Engineer: Which surface of this YhbY family RNA-binding protein from Methylomicrobium lacus does the nanobody cover? Both chains are numbered sequentially, without antibody numbering.

The target is: MNSTDKKQLRAEAHSQKPVIMIGQAGLTPAVLAEIEIALDCHELLKVRIRAEREDRQRISQEIIASTGAELIQMIGQIAVLYRSNPEKRIKKEAPIKKSKPKPKPKPKPKPKKDFTNRW

The starting binder is: DVQLVESGGGLVQAGGSLRVSCAASGRTSSIYDMGWFRQAPGKEREFVAAIQVLAGLTYYADSVKGRFTISRDSAKNTVYLQMNSLKPEDTAVYYCAAADQGGGRERLRPDFYDYWGQGTQVTVSS

The predicted pose of the binder on its target:
């Protein structure tokens, strides 16, 4: 996703309220299910992660890996997530916008030393 | 890395039931989505059902909703597809697939999945 798209998504997200909260239990199956459903419905989602900074970073990475969402920005305890839903784009446009794939980067937990450029 | 082995296919009469299984081995802790696809002769591989491993959310093609159920046994790293009220048009090779990343509606597409089993034949006679 390019920087212009991220700026637009940040502007859209600014007016939204957090819809999902993650508490002390972290990313539970129930919370993950809520996030999945919300991403399908809204594409752009705010999640409040009520944890310290290190735990917030770890939890946000787990969300990204589990859902394939992209982290648009992090404002304090608020993670702004985006995941495209092609069905919503099909319904919005008549003709269908051809998928110029934005293949999601594989958000695998890889060793930090695997920084070499990979295809 | 991840190996998938399907079993449980066979011949069944229309209206009958069959359960296919997919056992995963290897680096299974990195798998976030598992699914079933099927391919009839001369047709493209089509989505049947999927499960998001951690959340347990399930997804079905419209053609199988209400008849098929996907489930998971985490202790055995095994995913099941229970197929009830089978019709001749359900005849196909059924493939298990797994992805080491999460995805929303992309889990409905075959090219989202990184690992595939060899397939198991399901034949529904009239």
């Amino acid at each position: 996703m390019n920087s212009t798209d991220k700026k637009q998504l940040r502007a859209e997200a600014h007016s939204q309220k957090p819809v999902i909260m993650i508490g002390q239990a972290g990313l539970t199956p129930a919370v993950l299910a809520e996030i999945e459903i919300a991403l399908d419905c809204h594409e752009l989602l705010k999640v409040r992660i009520r944890a310290e900074r290190e735990d917030r970073q770890r939890i946000s990475q787990e969300i990204i890996a589990s859902t394939g969402a992209e982290l648009i920005q992090m404002i304090g305890q608020i993670a702004v997530l985006y995941r495209s839903n092609p069905e919503k784009r099909i319904k919005k446009e008549a003709p269908i916008k051809k998928s110029k794939p934005k293949p999601k980067p594989k958000p695998k937990p890889k060793p930090k030393k695997d920084f070499t450029n990979r295809w | 890395d991840v190996q998938l082995v399907e079993s449980g296919g066979g011949l069944v009469q229309a209206g009958g039931s069959l359960r296919v299984s997919c056992a995963a081995s290897g680096r299974t802790s990195s798998i976030y989505d598992m699914g079933w696809f099927r391919q009839a002769p001369g047709k493209e591989r089509e989505f049947v059902a999927a499960i998001q491993v951690l959340a347990g959310l399930t997804y079905y093609a419209d053609s199988v909703k209400g008849r098929f159920t996907i489930s998971r046994d985490s202790a055995k790293n095994t995913v099941y597809l229970q197929m009830n009220s089978l019709k001749p048009e359900d005849t196909a090779v059924y493939y298990c697939a797994a992805a080491d990343q999460g995805g929303g509606r992309e889990r409905l597409r075959p090219d989202f999945y990184d690992y595939w089993g060899q397939g198991t034949q399901v034949t529904v006679s009239s």

Analyst: It covers a mostly helical patch, including target Leu32, Ala33, Glu36, Ile37, Ala65 and Ser66. Every structure and outcome here is computed, and none is confirmed by experiment. Each candidate is compared with the parent, the best design so far.

Engineer: After L57V, is the binder predicted to attach better?

Analyst: No, less well. In CDR2, binder Leu57 rests against target Ala33, Glu36 and Ile37, and the shorter valine loses Ile37. The pose shifts and adds contacts, including a hydrogen bond from binder Tyr59 to target Asp40, but these apparently do not compensate.

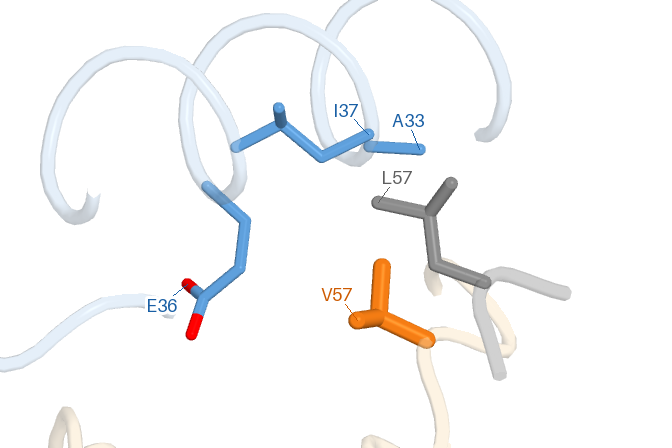
L57V beside target Ala33, Glu36 and Ile37, with the old side chain gray, the new one orange and target residues blue. The close-ups each come from a single predicted structure, whose polar contacts are dashed; some don't hold up in repeat predictions, and the text doesn't count them.

Engineer: How does L57I compare with the parent in predicted affinity?

Analyst: It falls short. Isoleucine also misses target Ile37 in a shifted pose, although binder Arg105 gains contact with target Pro86. Like valine, it branches close to the backbone, so shape probably matters as well as size.

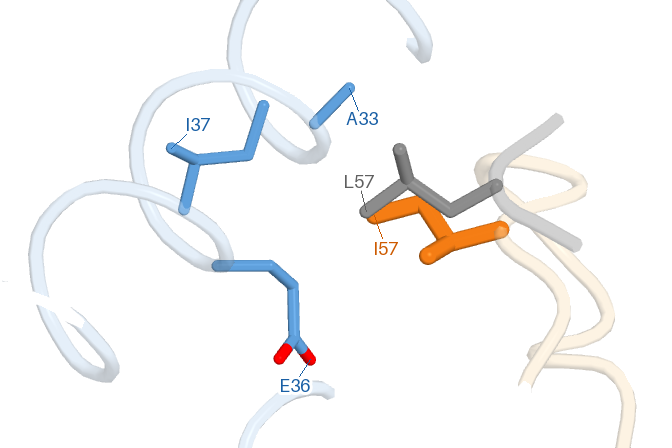
L57I with target Ala33, Glu36 and Ile37.

Engineer: Can Y59S be regarded as beneficial?

Analyst: No, it is predicted to be detrimental. Binder Tyr59 in CDR2 only brushes target Glu36 and Asp40, while serine keeps no lasting contact and the pose moves. Such light contacts explain little of the drop.

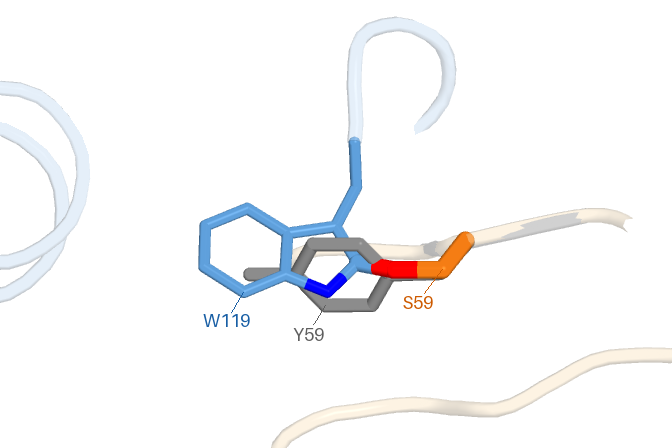
Y59S with target Trp119, the old binder laid onto the new pose.

Engineer: Which way does Q52N/L54F shift affinity?

Analyst: Sharply downward, in the prediction. In the parent's CDR2, Gln52 hydrogen-bonds to the backbone of target Ser66, and Leu54 lies against target Leu32. The candidate has no reliable pose, and neither replacement can be blamed alone.

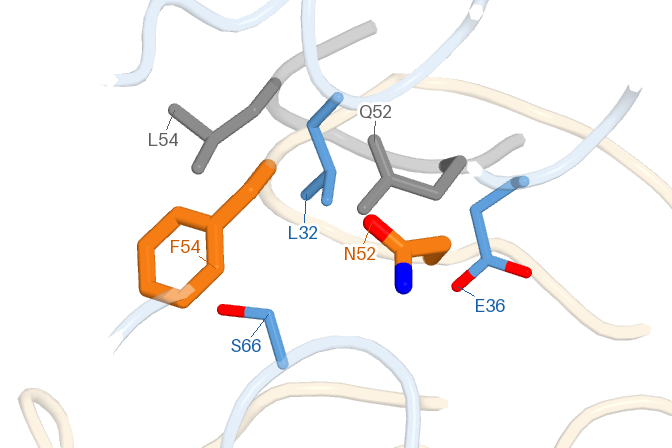
Q52N/L54F with target Leu32, Glu36 and Ser66.

Engineer: Would G104N make the binder better?

Analyst: Probably not; it looks far worse. Binder Gly104 in CDR3 just grazes target Thr67 and Arg83, and asparagine leaves the binder without a credible placement. The loop may need glycine's small size or backbone freedom.

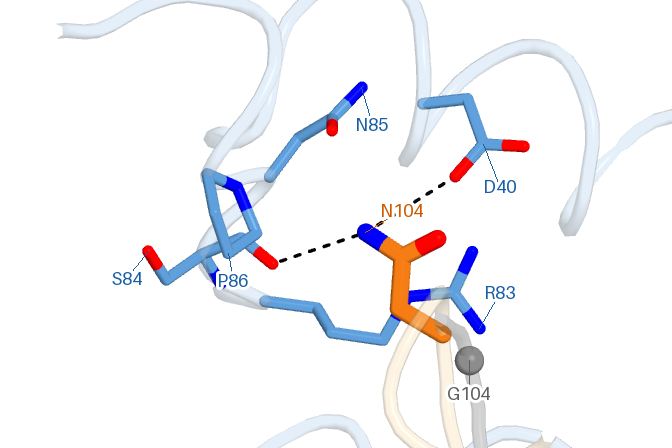
G104N with target Asp40, Arg83, Ser84, Asn85 and Pro86.

Engineer: Does L57S help the binder attach?

Analyst: No, it is predicted to attach far less well, with no dependable pose. Small, polar serine presumably cannot cover target Ala33, Glu36 and Ile37 as leucine does. The starting design remains the parent.

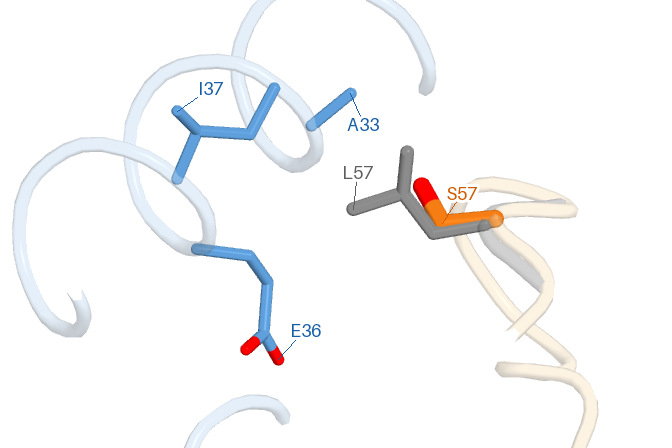
L57S laid onto the parent's pose, with target Ala33, Glu36 and Ile37.

Engineer: How does L54Y/R105H compare with the parent?

Analyst: It outperforms it in predicted affinity and becomes the new parent. Where binder Leu54 met only target Leu32, tyrosine also lies against Thr28 and Pro29 and hydrogen-bonds to the Leu27 backbone. In CDR3, histidine trades Arg105's salt bridge with target Glu87 for packing against Pro86 and Glu87. The pose shifts, and binder Gln52 loses its bond to target Ser66. Tyrosine's broad ring and polar tip plausibly suit this site, but the credit belongs to the pair.

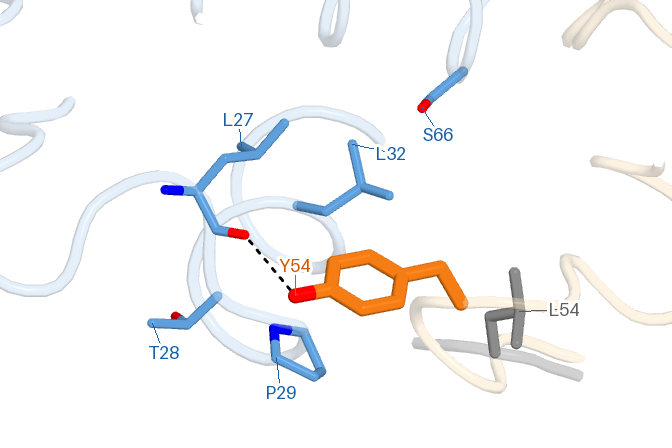
L54Y with target Leu27, Thr28, Pro29, Leu32 and Ser66.

Engineer: Is D114Y beneficial for engaging the target?

Analyst: Yes, it is predicted to be, and it carries forward. Binder Asp114 in CDR3 skims target Lys104, Lys106 and Lys112. Tyrosine, in a shifted pose, skims Lys106 and Lys108. These faint contacts do not explain the gain.

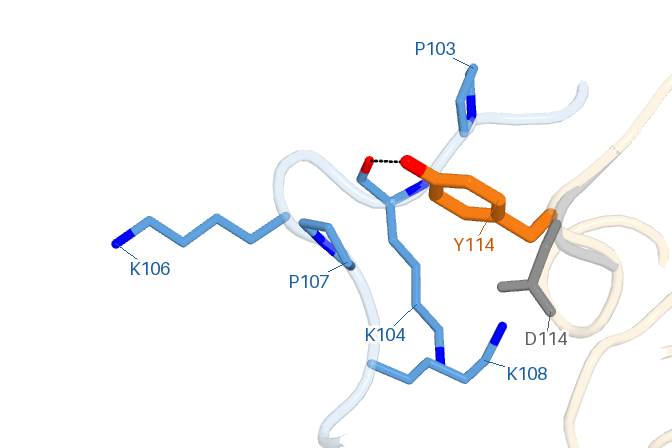
D114Y with target Pro103, Lys104, Lys106, Pro107 and Lys108, the old binder laid onto the new pose.

Engineer: In which direction does G104K move affinity?

Analyst: Downward; predicted affinity drops steeply, and no convincing pose remains. Binder Gly104 has little contact with target Thr67 and Arg83 to lose. Since neutral asparagine also fares badly, the loss of glycine is a likelier cause than lysine's charge.

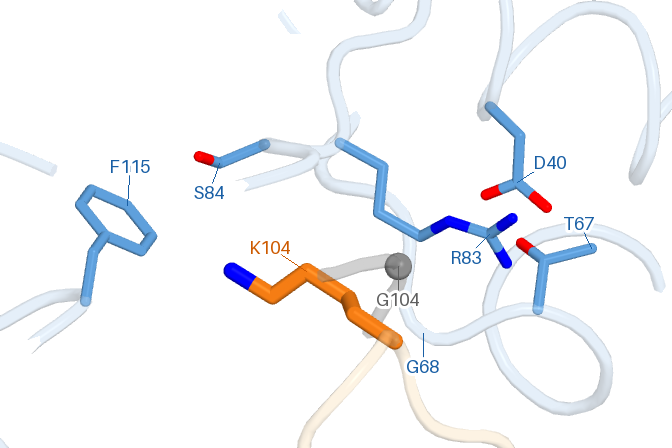
G104K with target Asp40, Thr67, Gly68, Arg83, Ser84 and Phe115.

Engineer: Would Q101V/Y114D improve the binder?

Analyst: Probably not; it looks much worse and cannot be placed with confidence. In the parent's CDR3, Gln101 lightly touches target Ala65 and Lys104, and Tyr114 lightly touches target Lys106 and Lys108. Earlier parents hold a pose with Asp114, which casts suspicion on the valine, though the contacts offer no mechanism.

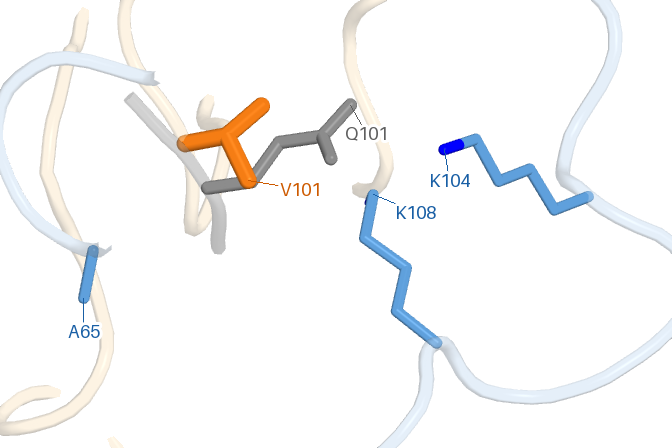
Q101V laid onto the parent's pose, with target Ala65, Lys104 and Lys108.

Engineer: With Y54D/R107H, does the binder attach better?

Analyst: No, far less well by prediction, and its pose is uncertain. The pair removes the binder ring that covers target Thr28, Pro29 and Leu32, along with the CDR3 arginine that forms a salt bridge with target Glu36. That arginine also sits near the like-charged target Arg83, but any relief is evidently insufficient. Either replacement could be responsible.

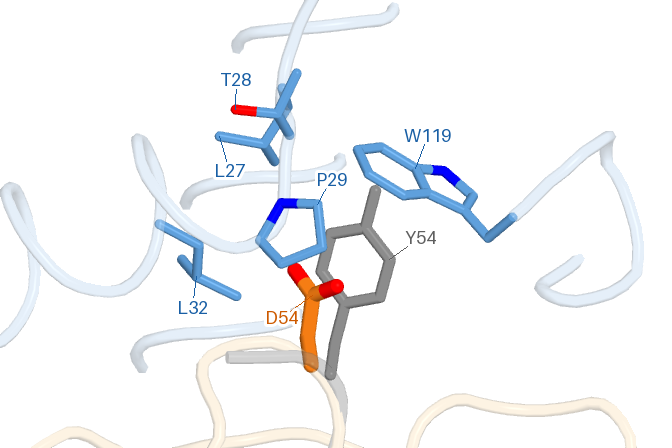
Y54D laid onto the parent's pose, with target Leu27, Thr28, Pro29, Leu32 and Trp119.

Engineer: How does G103N measure up to the parent?

Analyst: It falls far short in predicted affinity. Binder Gly103 in CDR3 makes a backbone-to-backbone hydrogen bond with target Thr67, which asparagine hardly reaches. The pose moves, and binder Leu57 loses target Ile37. Glycine probably lets the loop lie close enough for that bond.

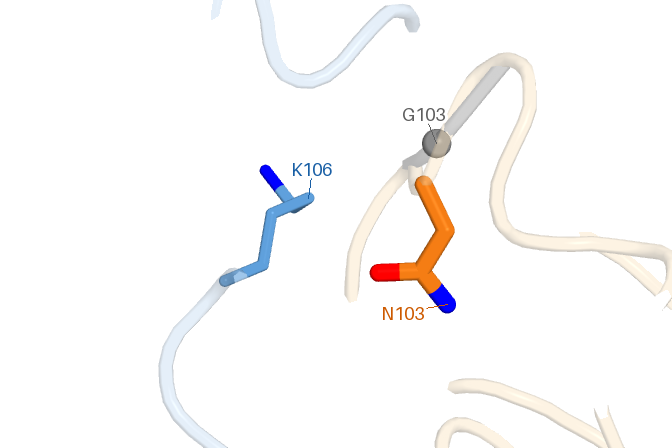
G103N with target Lys106, the old binder laid onto the new pose.

Engineer: Can A55Y/D100E be considered beneficial?

Analyst: No, it is predicted to be strongly detrimental. Binder Ala55 in CDR2 fits against target Leu32 and Ala33. Tyrosine instead covers target Leu27, Thr28, Pro29 and Leu32 and hydrogen-bonds to Glu62. In the shifted pose, binder Leu57 gains target Leu32, but binder Tyr54 loses its bond to target Leu27 and its packing with Thr28 and Pro29. The two rings seem to compete for one site. Binder position 100 has no stable target contact either way, yet an effect on CDR3 cannot be excluded.

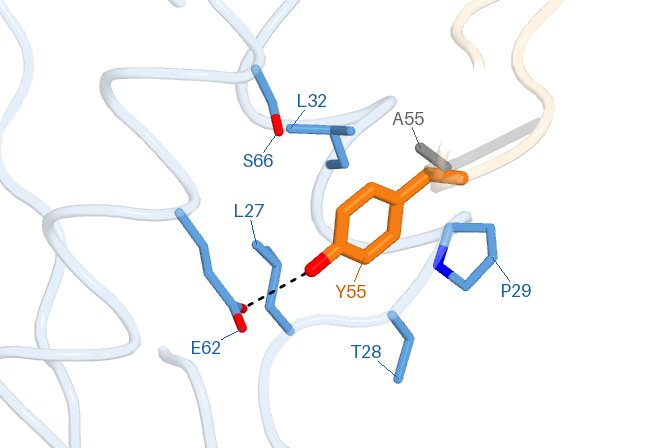
A55Y with target Leu27, Thr28, Pro29, Leu32, Glu62 and Ser66, the old binder laid onto the new pose.

Engineer: Which way does Y32M move affinity?

Analyst: Far downward, by prediction. Binder Tyr32 in CDR1 lies against target Ala65 and Ser66, and methionine yields no trustworthy pose. A flexible, nonpolar chain may be unable to stand in for the ring and its hydroxyl.

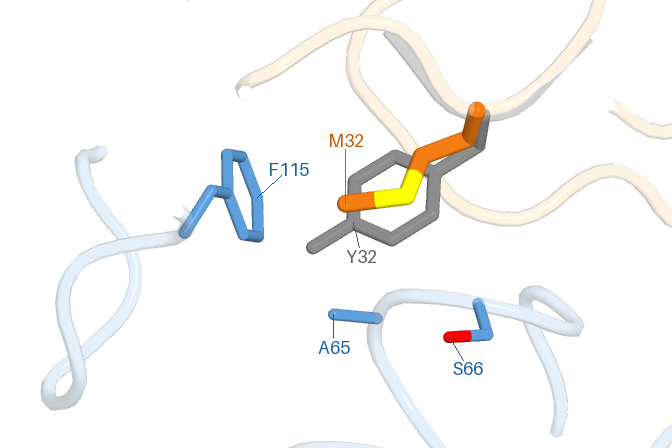
Y32M laid onto the parent's pose, with target Ala65, Ser66 and Phe115.

Engineer: Would Y32R make the binder better?

Analyst: Probably, yes, and it becomes the parent. With a shift in pose, arginine keeps tyrosine's packing against target Ala65 and Ser66 and adds a salt bridge to Glu62. A ring is therefore not essential, and the charged tip, which methionine lacks, likely accounts for the gain.

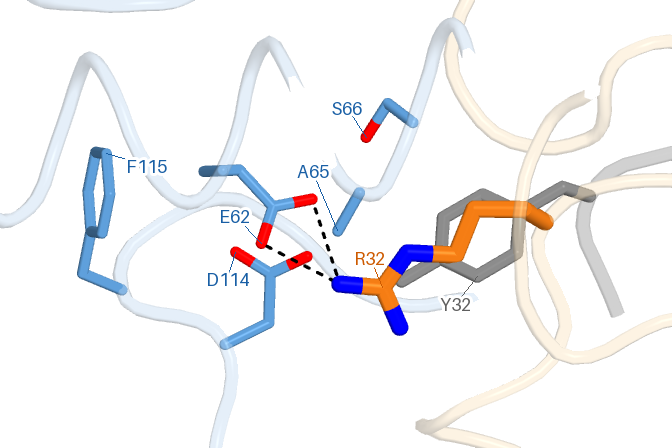
Y32R with target Glu62, Ala65, Ser66, Asp114 and Phe115.

Engineer: Which design is best overall?

Analyst: The one carrying Y32R/L54Y/R105H/D114Y. It is predicted to bind far better than the start, with a confidently modelled interface.

Its sequence is: DVQLVESGGGLVQAGGSLRVSCAASGRTSSIRDMGWFRQAPGKEREFVAAIQVYAGLTYYADSVKGRFTISRDSAKNTVYLQMNSLKPEDTAVYYCAAADQGGGHERLRPDFYYYWGQGTQVTVSS

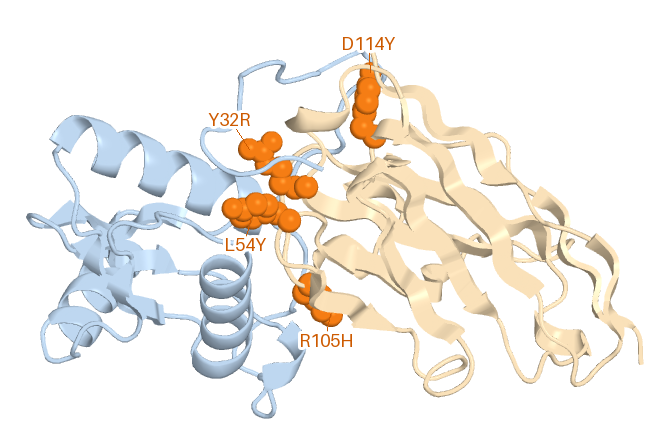
The final complex, with the target pale blue, the binder pale orange and side chains that differ from the start as orange spheres.

Engineer: What does this target want from a binder?

Analyst: The predictions favor a nonpolar CDR2 surface along the target helix, with binder Leu57 reaching Ile37 and a small Ala55 against Leu32 and Ala33. Beside them, binder Tyr54 covers target Thr28, Pro29 and Leu32 and bonds to the Leu27 backbone, while binder His105 meets target Pro86 and Glu87; those two are supported as a pair. Binder Arg32 and Arg107 supply positive charges for target Glu62 and Glu36, respectively. Binder Gly102 bonds to the backbone of target Ala65 and Gly68, and tyrosine is favored at binder position 114 for unclear reasons.

The predictions argue against replacing binder Gly103 or Gly104, shortening Leu57 or branching it near the backbone, and placing serine at 59 or methionine at 32. A second bulky ring at 55 also looks risky, though that evidence comes from a double replacement.